The binder covered a broad surface of the target, a ribosomal protein bS18-alanine N-acetyltransferase from Mycoplasmatota. Helices, strands and loops all contributed to this surface, which mixed aromatic and aliphatic side chains with charges of both signs. All structures and outcomes here came from a computational model, so they are plausible predictions that no experiment has checked.

Target sequence: MIRQAKELDIPAIVRLEEQAFNHSLGYTFYVHEILHNPSSIIYICELNHQIIGVLGIRLLDENAEILNLVVDENYRAQGYGKKLMNEAFKVLEEKQIKNFTLEVRKSNKQARRFYESLGFNNIYIRKDYYENEDAYVYIKEVTL

Starting binder, the first baseline: MKDLNKLYTREEALAEFKRRSPRGFKRLGDDAERSLRRYLKSMGHDPNAPYVTEKHLEYFVNQQEAIAVFKEQQ

Here is the predicted structure of the unmutated complex.
Amino acid sequence: MIRQAKELDIPAIVRLEEQAFNHSLGYTFYVHEILHNPSSIIYICELNHQIIGVLGIRLLDENAEILNLVVDENYRAQGYGKKLMNEAFKVLEEKQIKNFTLEVRKSNKQARRFYESLGFNNIYIRKDYYENEDAYVYIKEVTL
Amino acid sequence: MKDLNKLYTREEALAEFKRRSPRGFKRLGDDAERSLRRYLKSMGHDPNAPYVTEKHLEYFVNQQEAIAVFKEQQ
């Protein structure tokens, strides 16, 4: 089941991020995003009362920036990331979002292939955006 | 102790953002000013006000720093 995150979900979201990256945006960040930022949208994927995926988005004008997409290690490569992204595309296109954007490390070929498979295209490269590494900037344009 | 009511022009607020969180500022690039305005609106503050308080500036900067640090770990 895919739904928007609630405050009670935050500890599980933080745990998922820490397990995936050894780092999280953190509890305080998510409290602000969920309770106080109407330009922030956080989707979760829940299975058997367990949060197995998180998709964080920030809106700016007609653009939706993907901040993060995390799927539990034991559930990867089973389509949950694609399902989260497709739900976001469906909902936000109805809200007149025209573009989805994100940045990926040049070396992260798996993420690059994943986003390309969803219709994102690399539009330019930000030199040294990450410490000692370029970022590929991707855009997915909404076609009416 | 920091004066949370101190006022910054928008130019000064952007300069302080860049100084306090170079990586957060770099991440936003040309979107920095619009992002600050959007944040102020989301907090119920006039996004076109000629001044920004230290309170709002600090919170915005801390959020952008958190995002930048998190993305660096990706």
């Amino acid at each position: 089941m895919i739904r928007q995150a609630k405050e009670l979900d935050i500890p599980a979201i933080v745990r998922l991020e820490e397990q995936a990256f050894n780092h999280s945006l953190g509890y305080t960040f998510y409290v602000h995003e969920i309770l106080h930022n109407p330009s922030s949208i956080i989707y979760i994927c829940e299975l058997n009362h367990q949060i197995i995926g998180v998709l964080g988005i920030r809106l700016l004008d007609e653009n939706a920036e993907i901040l993060n997409l995390v799927v539990d290690e034991n559930y990867r490569a089973q389509g949950y990331g694609k399902k989260l992204m497709n739900e976001a595309f469906k909902v936000l296109e109805e809200k007149q979002i025209k573009n989805f954007t994100l940045e990926v490390r040049k070396s992260n070929k798996q993420a690059r292939r994943f986003y390309e498979s969803l219709g994102f295209n690399n539009i330019y490269i930000r030199k040294d955006y990450y410490e000692n590494e370029d970022a590929y900037v991707y855009i997915k344009e909404v076609t009416l | 102790m920091k004066d949370l009511n101190k006022l910054y022009t928008r130019e000064e607020a952007l300069a302080e953002f860049k100084r306090r969180s170079p990586r957060g500022f770099k991440r936003l690039g040309d979107d920095a000013e619009r992002s600050l305005r959007r944040y102020l609106k989301s907090m119920g503050h006039d996004p076109n006000a000629p001044y920004v308080t230290e309170k709002h500036l600090e919170y915005f900067v801390n959020q952008q720093e958190a995002i930048a640090v998190f993305k660096e770990q990706q």

## Trial 1

R34K/S35Y/Q64E was predicted to improve binding and became the baseline. In helix 3, Lys34 preserved the arginine's salt bridge to target Asp61, while Tyr35 lay against target Leu60, which serine had only grazed, and hydrogen-bonded to Glu65. In helix 4, Glu64 gained a salt bridge to target Arg58. Either the added bulk or the new charge pair could have helped.

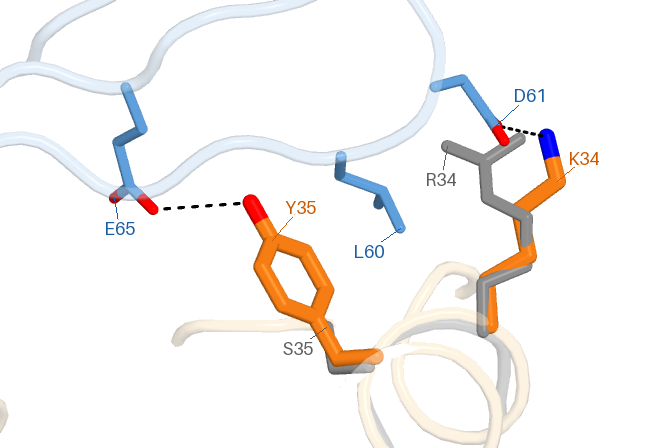
R34K/S35Y near target Leu60, Asp61 and Glu65, with old side chains gray, new ones orange and target residues blue. These views use one predicted model apiece and draw its polar contacts as dashes; only those that persist from model to model count as bonds in the text.

## Trial 2

S42Y/E72N left predicted affinity about the same and was not kept. Tyr42 extended its contact from target Pro38 to Ser39. Asn72 gave up a salt bridge to target Arg105 but hydrogen-bonded to Glu131, whose charge had opposed the glutamate. These effects may have cancelled.

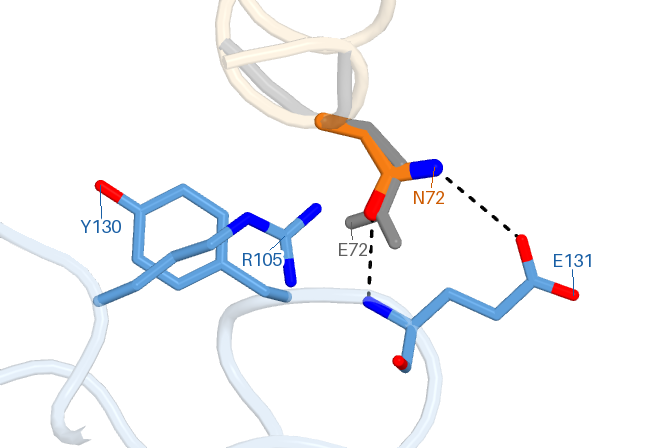
E72N with target Arg105, Tyr130 and Glu131.

## Trial 3

Y35E/Q63K ranked far lower and was discarded. The model could not place this variant reliably. Glu35 would have replaced a ring beside target Leu60 with a charge near the acidic Glu65. Lys63 may also have suited target Phe29 and His32 less well than the glutamine that had rested against them.

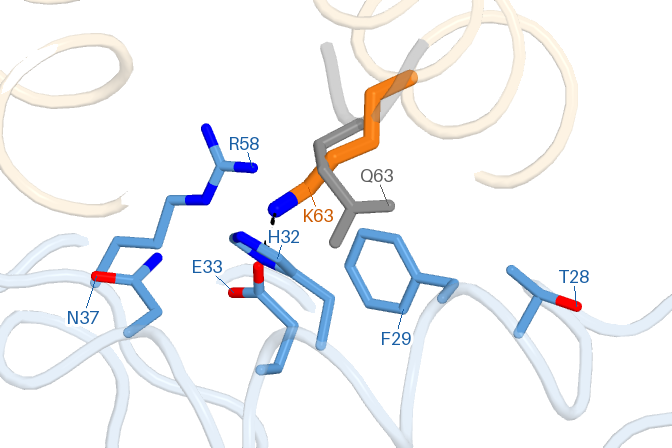
Q63K with target Phe29, His32 and Glu33.

## Trial 4

S42V/F70R was predicted to impair binding, so the baseline stood. Val42 added contact with target Asn37. In helix 4, Phe70 had nestled among target Glu17, Phe21, His23, Ser24, Leu25 and Asn68. Arginine formed a salt bridge to Glu17 but lost His23, Ser24 and Asn68, suggesting that a charge pair could not replace the ring's fit.

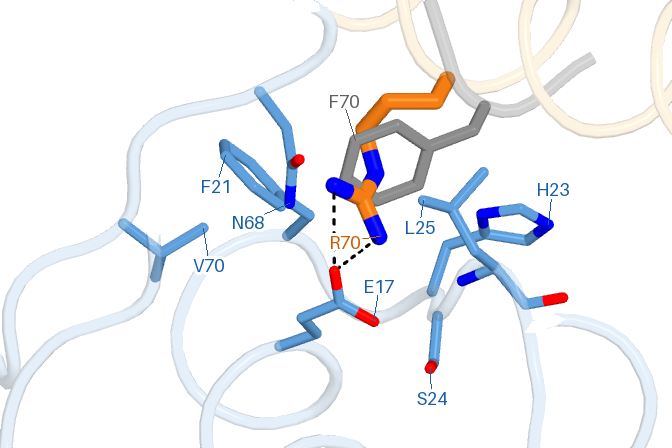
F70R with target Glu17, Phe21, His23 and Leu25.

## Trial 5

E64V/K71Y was far less likely to bind, by the model, and was dropped. No dependable pose emerged. The substitutions removed the charges that had linked Glu64 to target Arg58 and Lys71 to target Glu103, and either loss could have mattered.

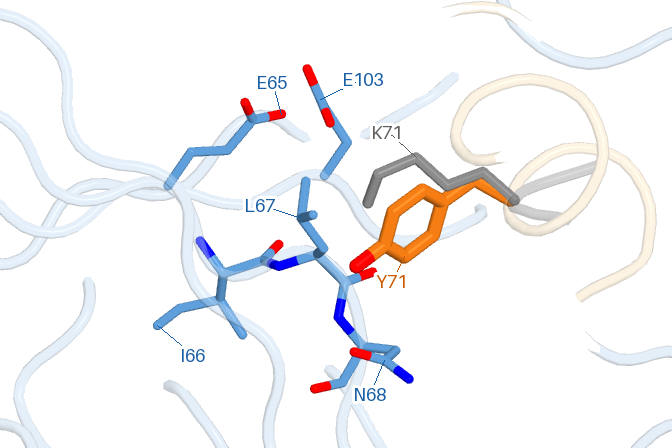
K71Y laid onto the earlier design's pose, near target Glu65, Leu67 and Glu103.

## Trial 6

Y39F ranked level with the baseline and was not adopted. In helix 3, Tyr39 had made no persistent target contact, so its hydroxyl was apparently dispensable here. Phenylalanine touched target His32, while binder Ser42 and Gln63 each lost an interaction.

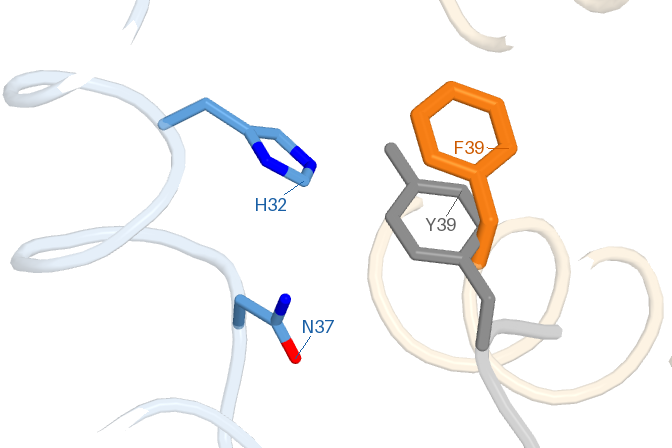
Y39F with target His32 and Asn37.

## Trial 7

With E64M/F70P, predicted affinity was far lower, and the variant was rejected. Its position on the target was uncertain. Methionine could not form a salt bridge with target Arg58. Proline removed the Phe70 ring and, lacking a backbone amide hydrogen, may also have distorted helix 4.

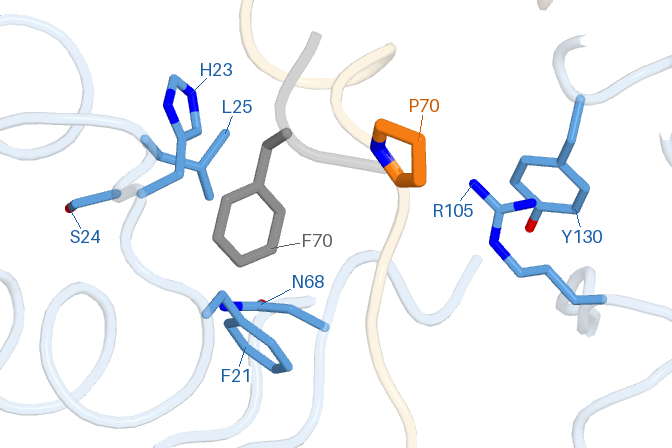
F70P laid onto the earlier design's pose, near target Phe21, His23 and Leu25.

## Trial 8

R38L ranked higher and was carried forward. In helix 3, Arg38 had rested against target Leu60 without a salt bridge in this baseline. Leucine touched both Leu60 and Asp61, and binder Tyr35 now reached target Arg58. A nonpolar side chain plausibly suited Leu60 better, even though binder Lys34 lost its salt bridge to Asp61.

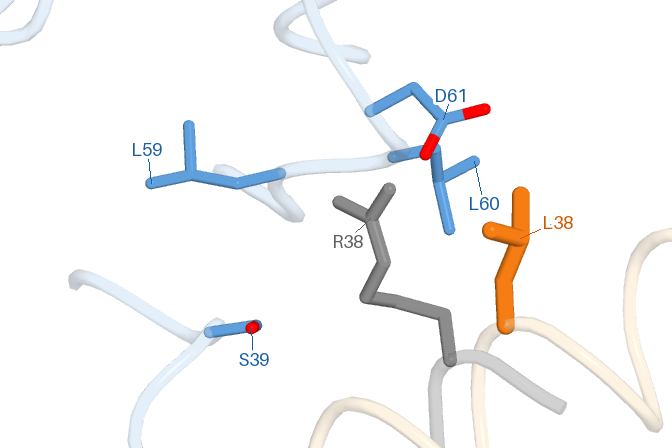
R38L with target Ser39, Leu60 and Asp61.

## Trial 9

Y59K/Q63Y made no clear difference to predicted binding and was set aside. In helix 4, Lys59 lost the tyrosine's contact with target His32. Tyr63 lay across target Phe29, His32 and Glu33, trading a hydrogen bond to the Phe29 backbone for one to Asn37. A gain at one position may have masked a loss at the other.

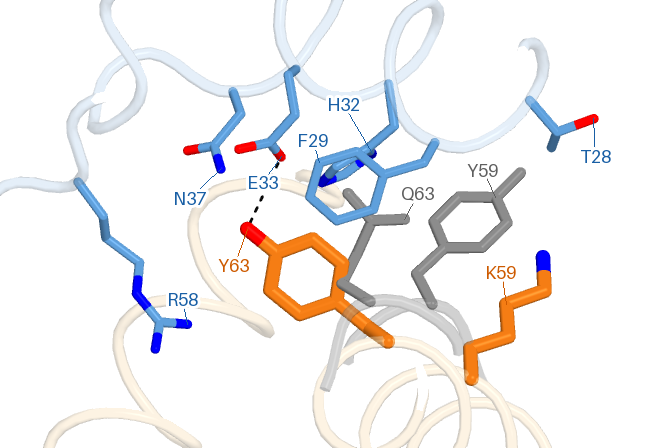
Y59K/Q63Y with target Phe29, His32, Glu33 and Asn37.

## Trial 10

R27F/Q74Y lowered predicted affinity and was not retained. In helix 2, Phe27 still touched target Tyr129 but lost the arginine's salt bridge to Glu65 and its backbone hydrogen bond to Arg126. At the binder's C-terminus, Tyr74 stayed beside target Phe21 but lost a backbone hydrogen bond to Arg105. The rings apparently did not repay these polar losses.

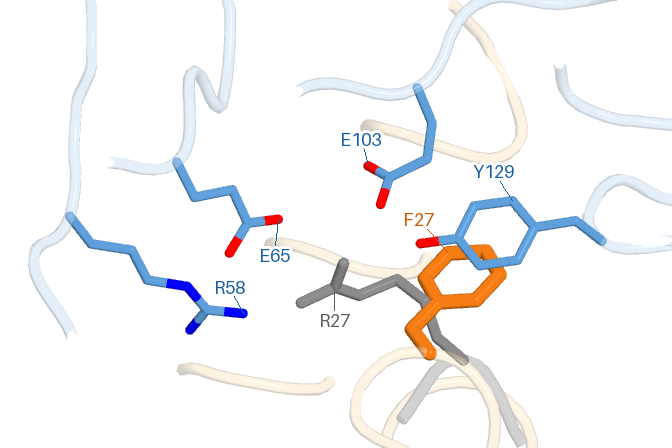
R27F with target Arg58, Glu65 and Tyr129.

## Trial 11

R27D/Q63Y was predicted to improve binding and became the baseline. Arg27 had paired with target Glu65 while sitting near the positive Arg58. Aspartate reversed this, pairing with Arg58 despite the nearby Glu65, and hydrogen-bonded to Tyr129. Tyr63 again reached target Glu33 and Asn37, this time with binder Tyr59 intact. Both substitutions may have contributed.

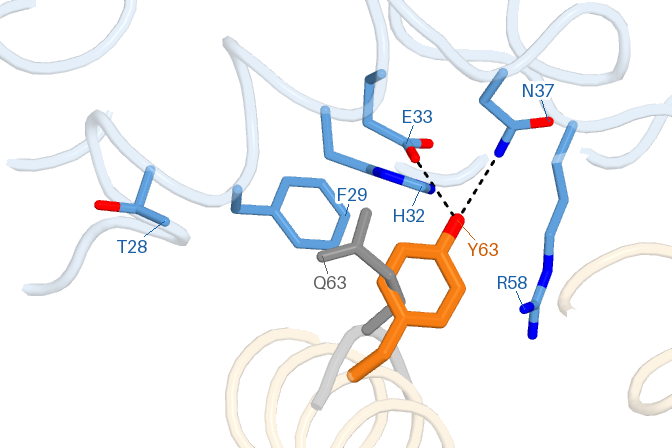
Q63Y with target Phe29, His32, Glu33 and Asn37.

## Trial 12

L28I/V69E ranked higher and was kept as the baseline. Before and after, position 28 in helix 2 only brushed target Arg58, and position 69 in helix 4 only brushed target His23. The contacts did not explain the gain.

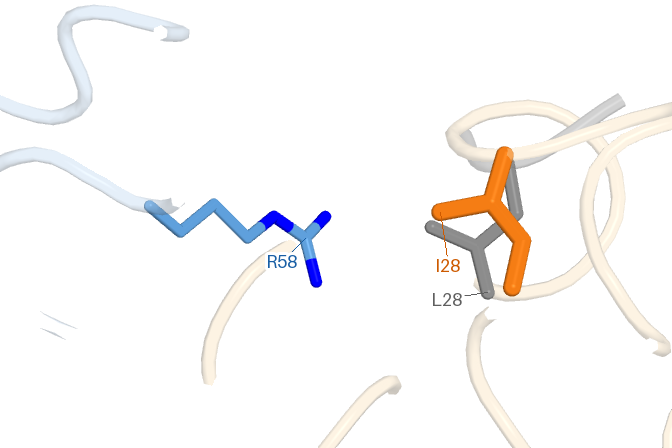
L28I with target Arg58.

## Trial 13

D27R was predicted to impair binding, and Asp27 stayed. Arginine formed salt bridges to target Glu65 and Glu103, but lost the Tyr129 hydrogen bond and put a positive charge back beside Arg58. This isolated reversal suggested that complementing Arg58 mattered more than reaching the glutamates, which binder Lys71 could already engage.

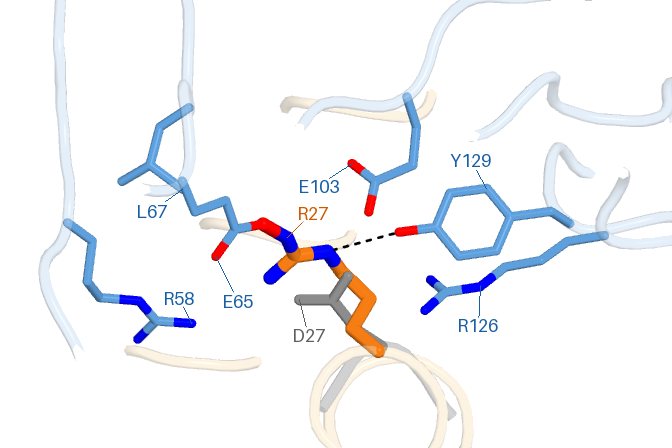
D27R with target Arg58, Glu65, Glu103 and Tyr129.

## Trial 14

D27R/F70L ranked far lower and was discarded. Arg27 again faced target Arg58. Leu70 kept contact with target Phe21, Leu25 and Asn68 but lost Glu17, His23 and Ser24. The drop exceeded that of D27R alone, suggesting that leucine was too small to replace the ring.

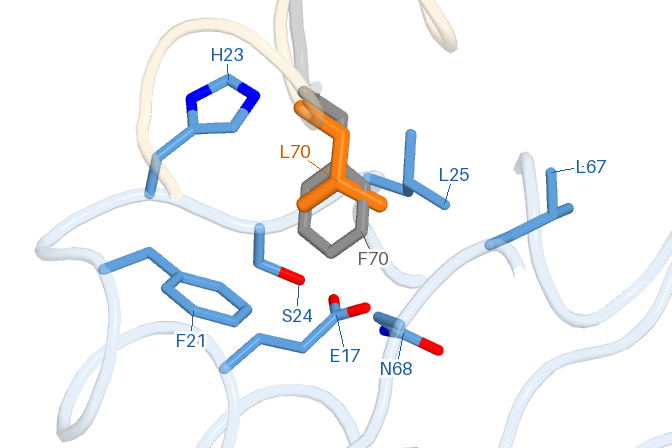
F70L with target Glu17, Phe21, His23, Ser24, Leu25 and Asn68.

## Trial 15

Y35S/Y63Q was far less likely to bind, by the model, and was not kept. Ser35 scarcely reached target Leu60 and gave up the tyrosine's contact with Arg58. Gln63 still hydrogen-bonded to target Glu33 but lost Asn37. Binder Asp27 also lost its salt bridge to Arg58, so the effects seemed to spread beyond the substituted positions.

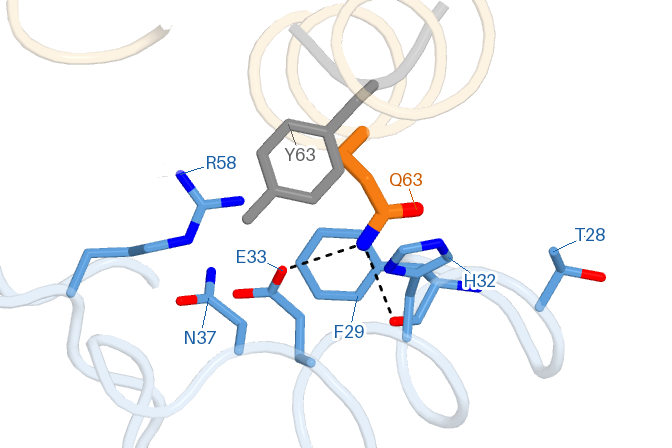
Y63Q with target Phe29, His32, Glu33 and Asn37.

## Trial 16

For Y35S alone, predicted affinity was lower, and the baseline stood. Serine made only marginal contact with target Arg58 and Leu60, and binder Tyr63 lost its hydrogen bonds. The Tyr35 ring therefore appeared useful in its own right. The steeper fall in trial 15 suggested that tyrosine at 63 contributed too.

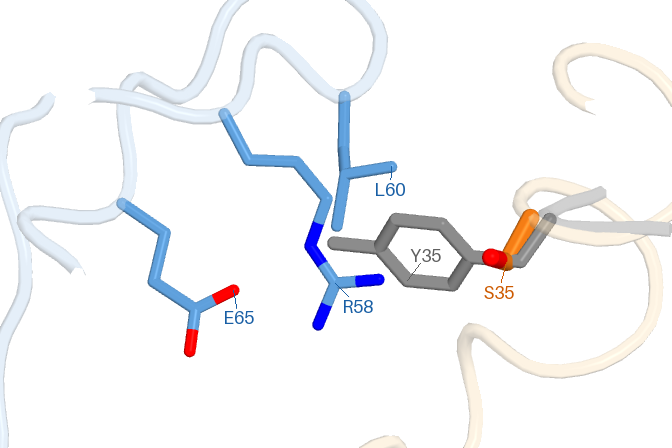
Y35S with target Arg58, Leu60 and Glu65.

## Trial 17

L38M/E69M/E72D ranked lower and was dropped. Met38 met target Leu60, which leucine only skimmed in this baseline, while Met69 lost a faint contact with target His23. The shorter Asp72 kept the salt bridge to target Arg105 but no longer lay against Tyr130 and Glu131. Asn72 had also lost Tyr130 without a clear penalty, so the cause remained uncertain.

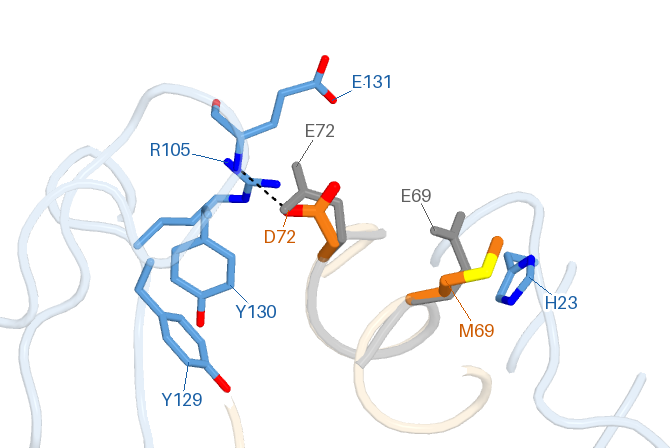
E69M/E72D with target His23, Arg105, Tyr130 and Glu131.

## Trial 18

Y63F/F70L was predicted to impair binding severely and was rejected. Phe63 kept a ring against target Phe29 and Glu33 but had no hydroxyl to bond with Glu33 and Asn37. Leu70 retained only target Leu25 and Asn68. Both losses probably counted, though this trial could not separate them.

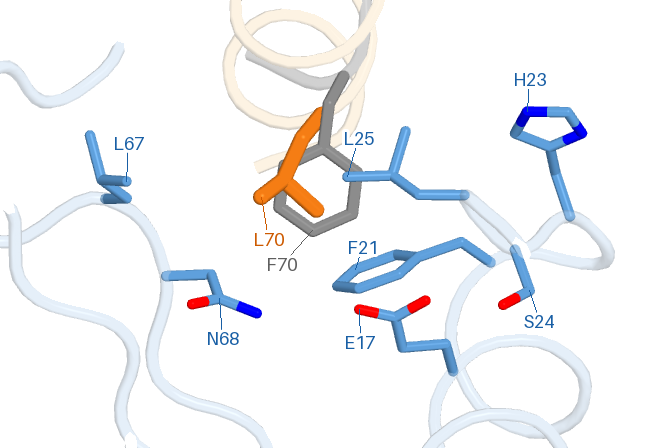
F70L with target Glu17, Phe21, His23, Ser24, Leu25 and Asn68.

## The resulting design

The best design was the one from trial 12, carrying R27D/L28I/R34K/S35Y/R38L/Q63Y/Q64E/V69E. It ranked far higher than the start, and its interface was modelled with confidence.

Final binder: MKDLNKLYTREEALAEFKRRSPRGFKDIGDDAEKYLRLYLKSMGHDPNAPYVTEKHLEYFVNYEEAIAEFKEQQ

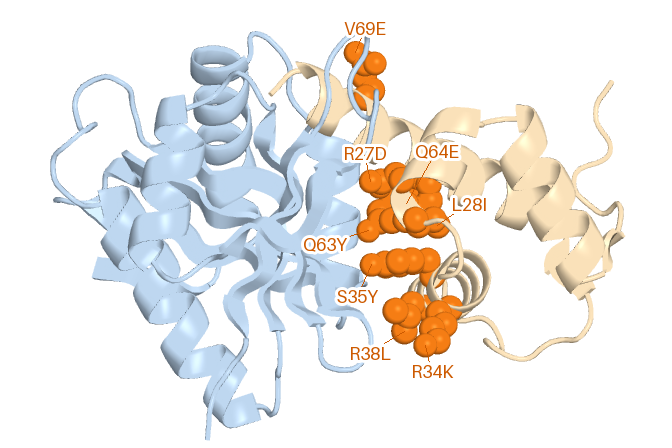
The final complex, with the target pale blue, the binder pale orange and side chains that differ from the start as orange spheres.

## What the target wants

The predictions favored rings at three binder positions. Phe70 filled the site around target Phe21, His23 and Leu25, and every variant replacing it ranked lower, although each also carried another substitution. Tyr35 covered target Arg58 and Leu60. Tyr63 combined ring contact at target Phe29 with hydrogen bonds to Glu33 and Asn37.

The favored charge pattern placed binder Asp27 and Glu64 against target Arg58, and binder Lys71 against target Glu65 and Glu103. The evidence was most direct for Asp27, since positions 64 and 71 changed only alongside others. Leucine was preferred to arginine at 38, near target Leu60. Binder Glu72 engaged target Arg105, although one variant with asparagine there ranked about the same.

The model argued against arginine at 27, serine or glutamate at 35, and leucine, arginine or proline at 70, and against removing the charges at 64 and 71 together. New salt bridges did not guarantee higher predicted affinity when they came with a lost ring or a nearby like charge.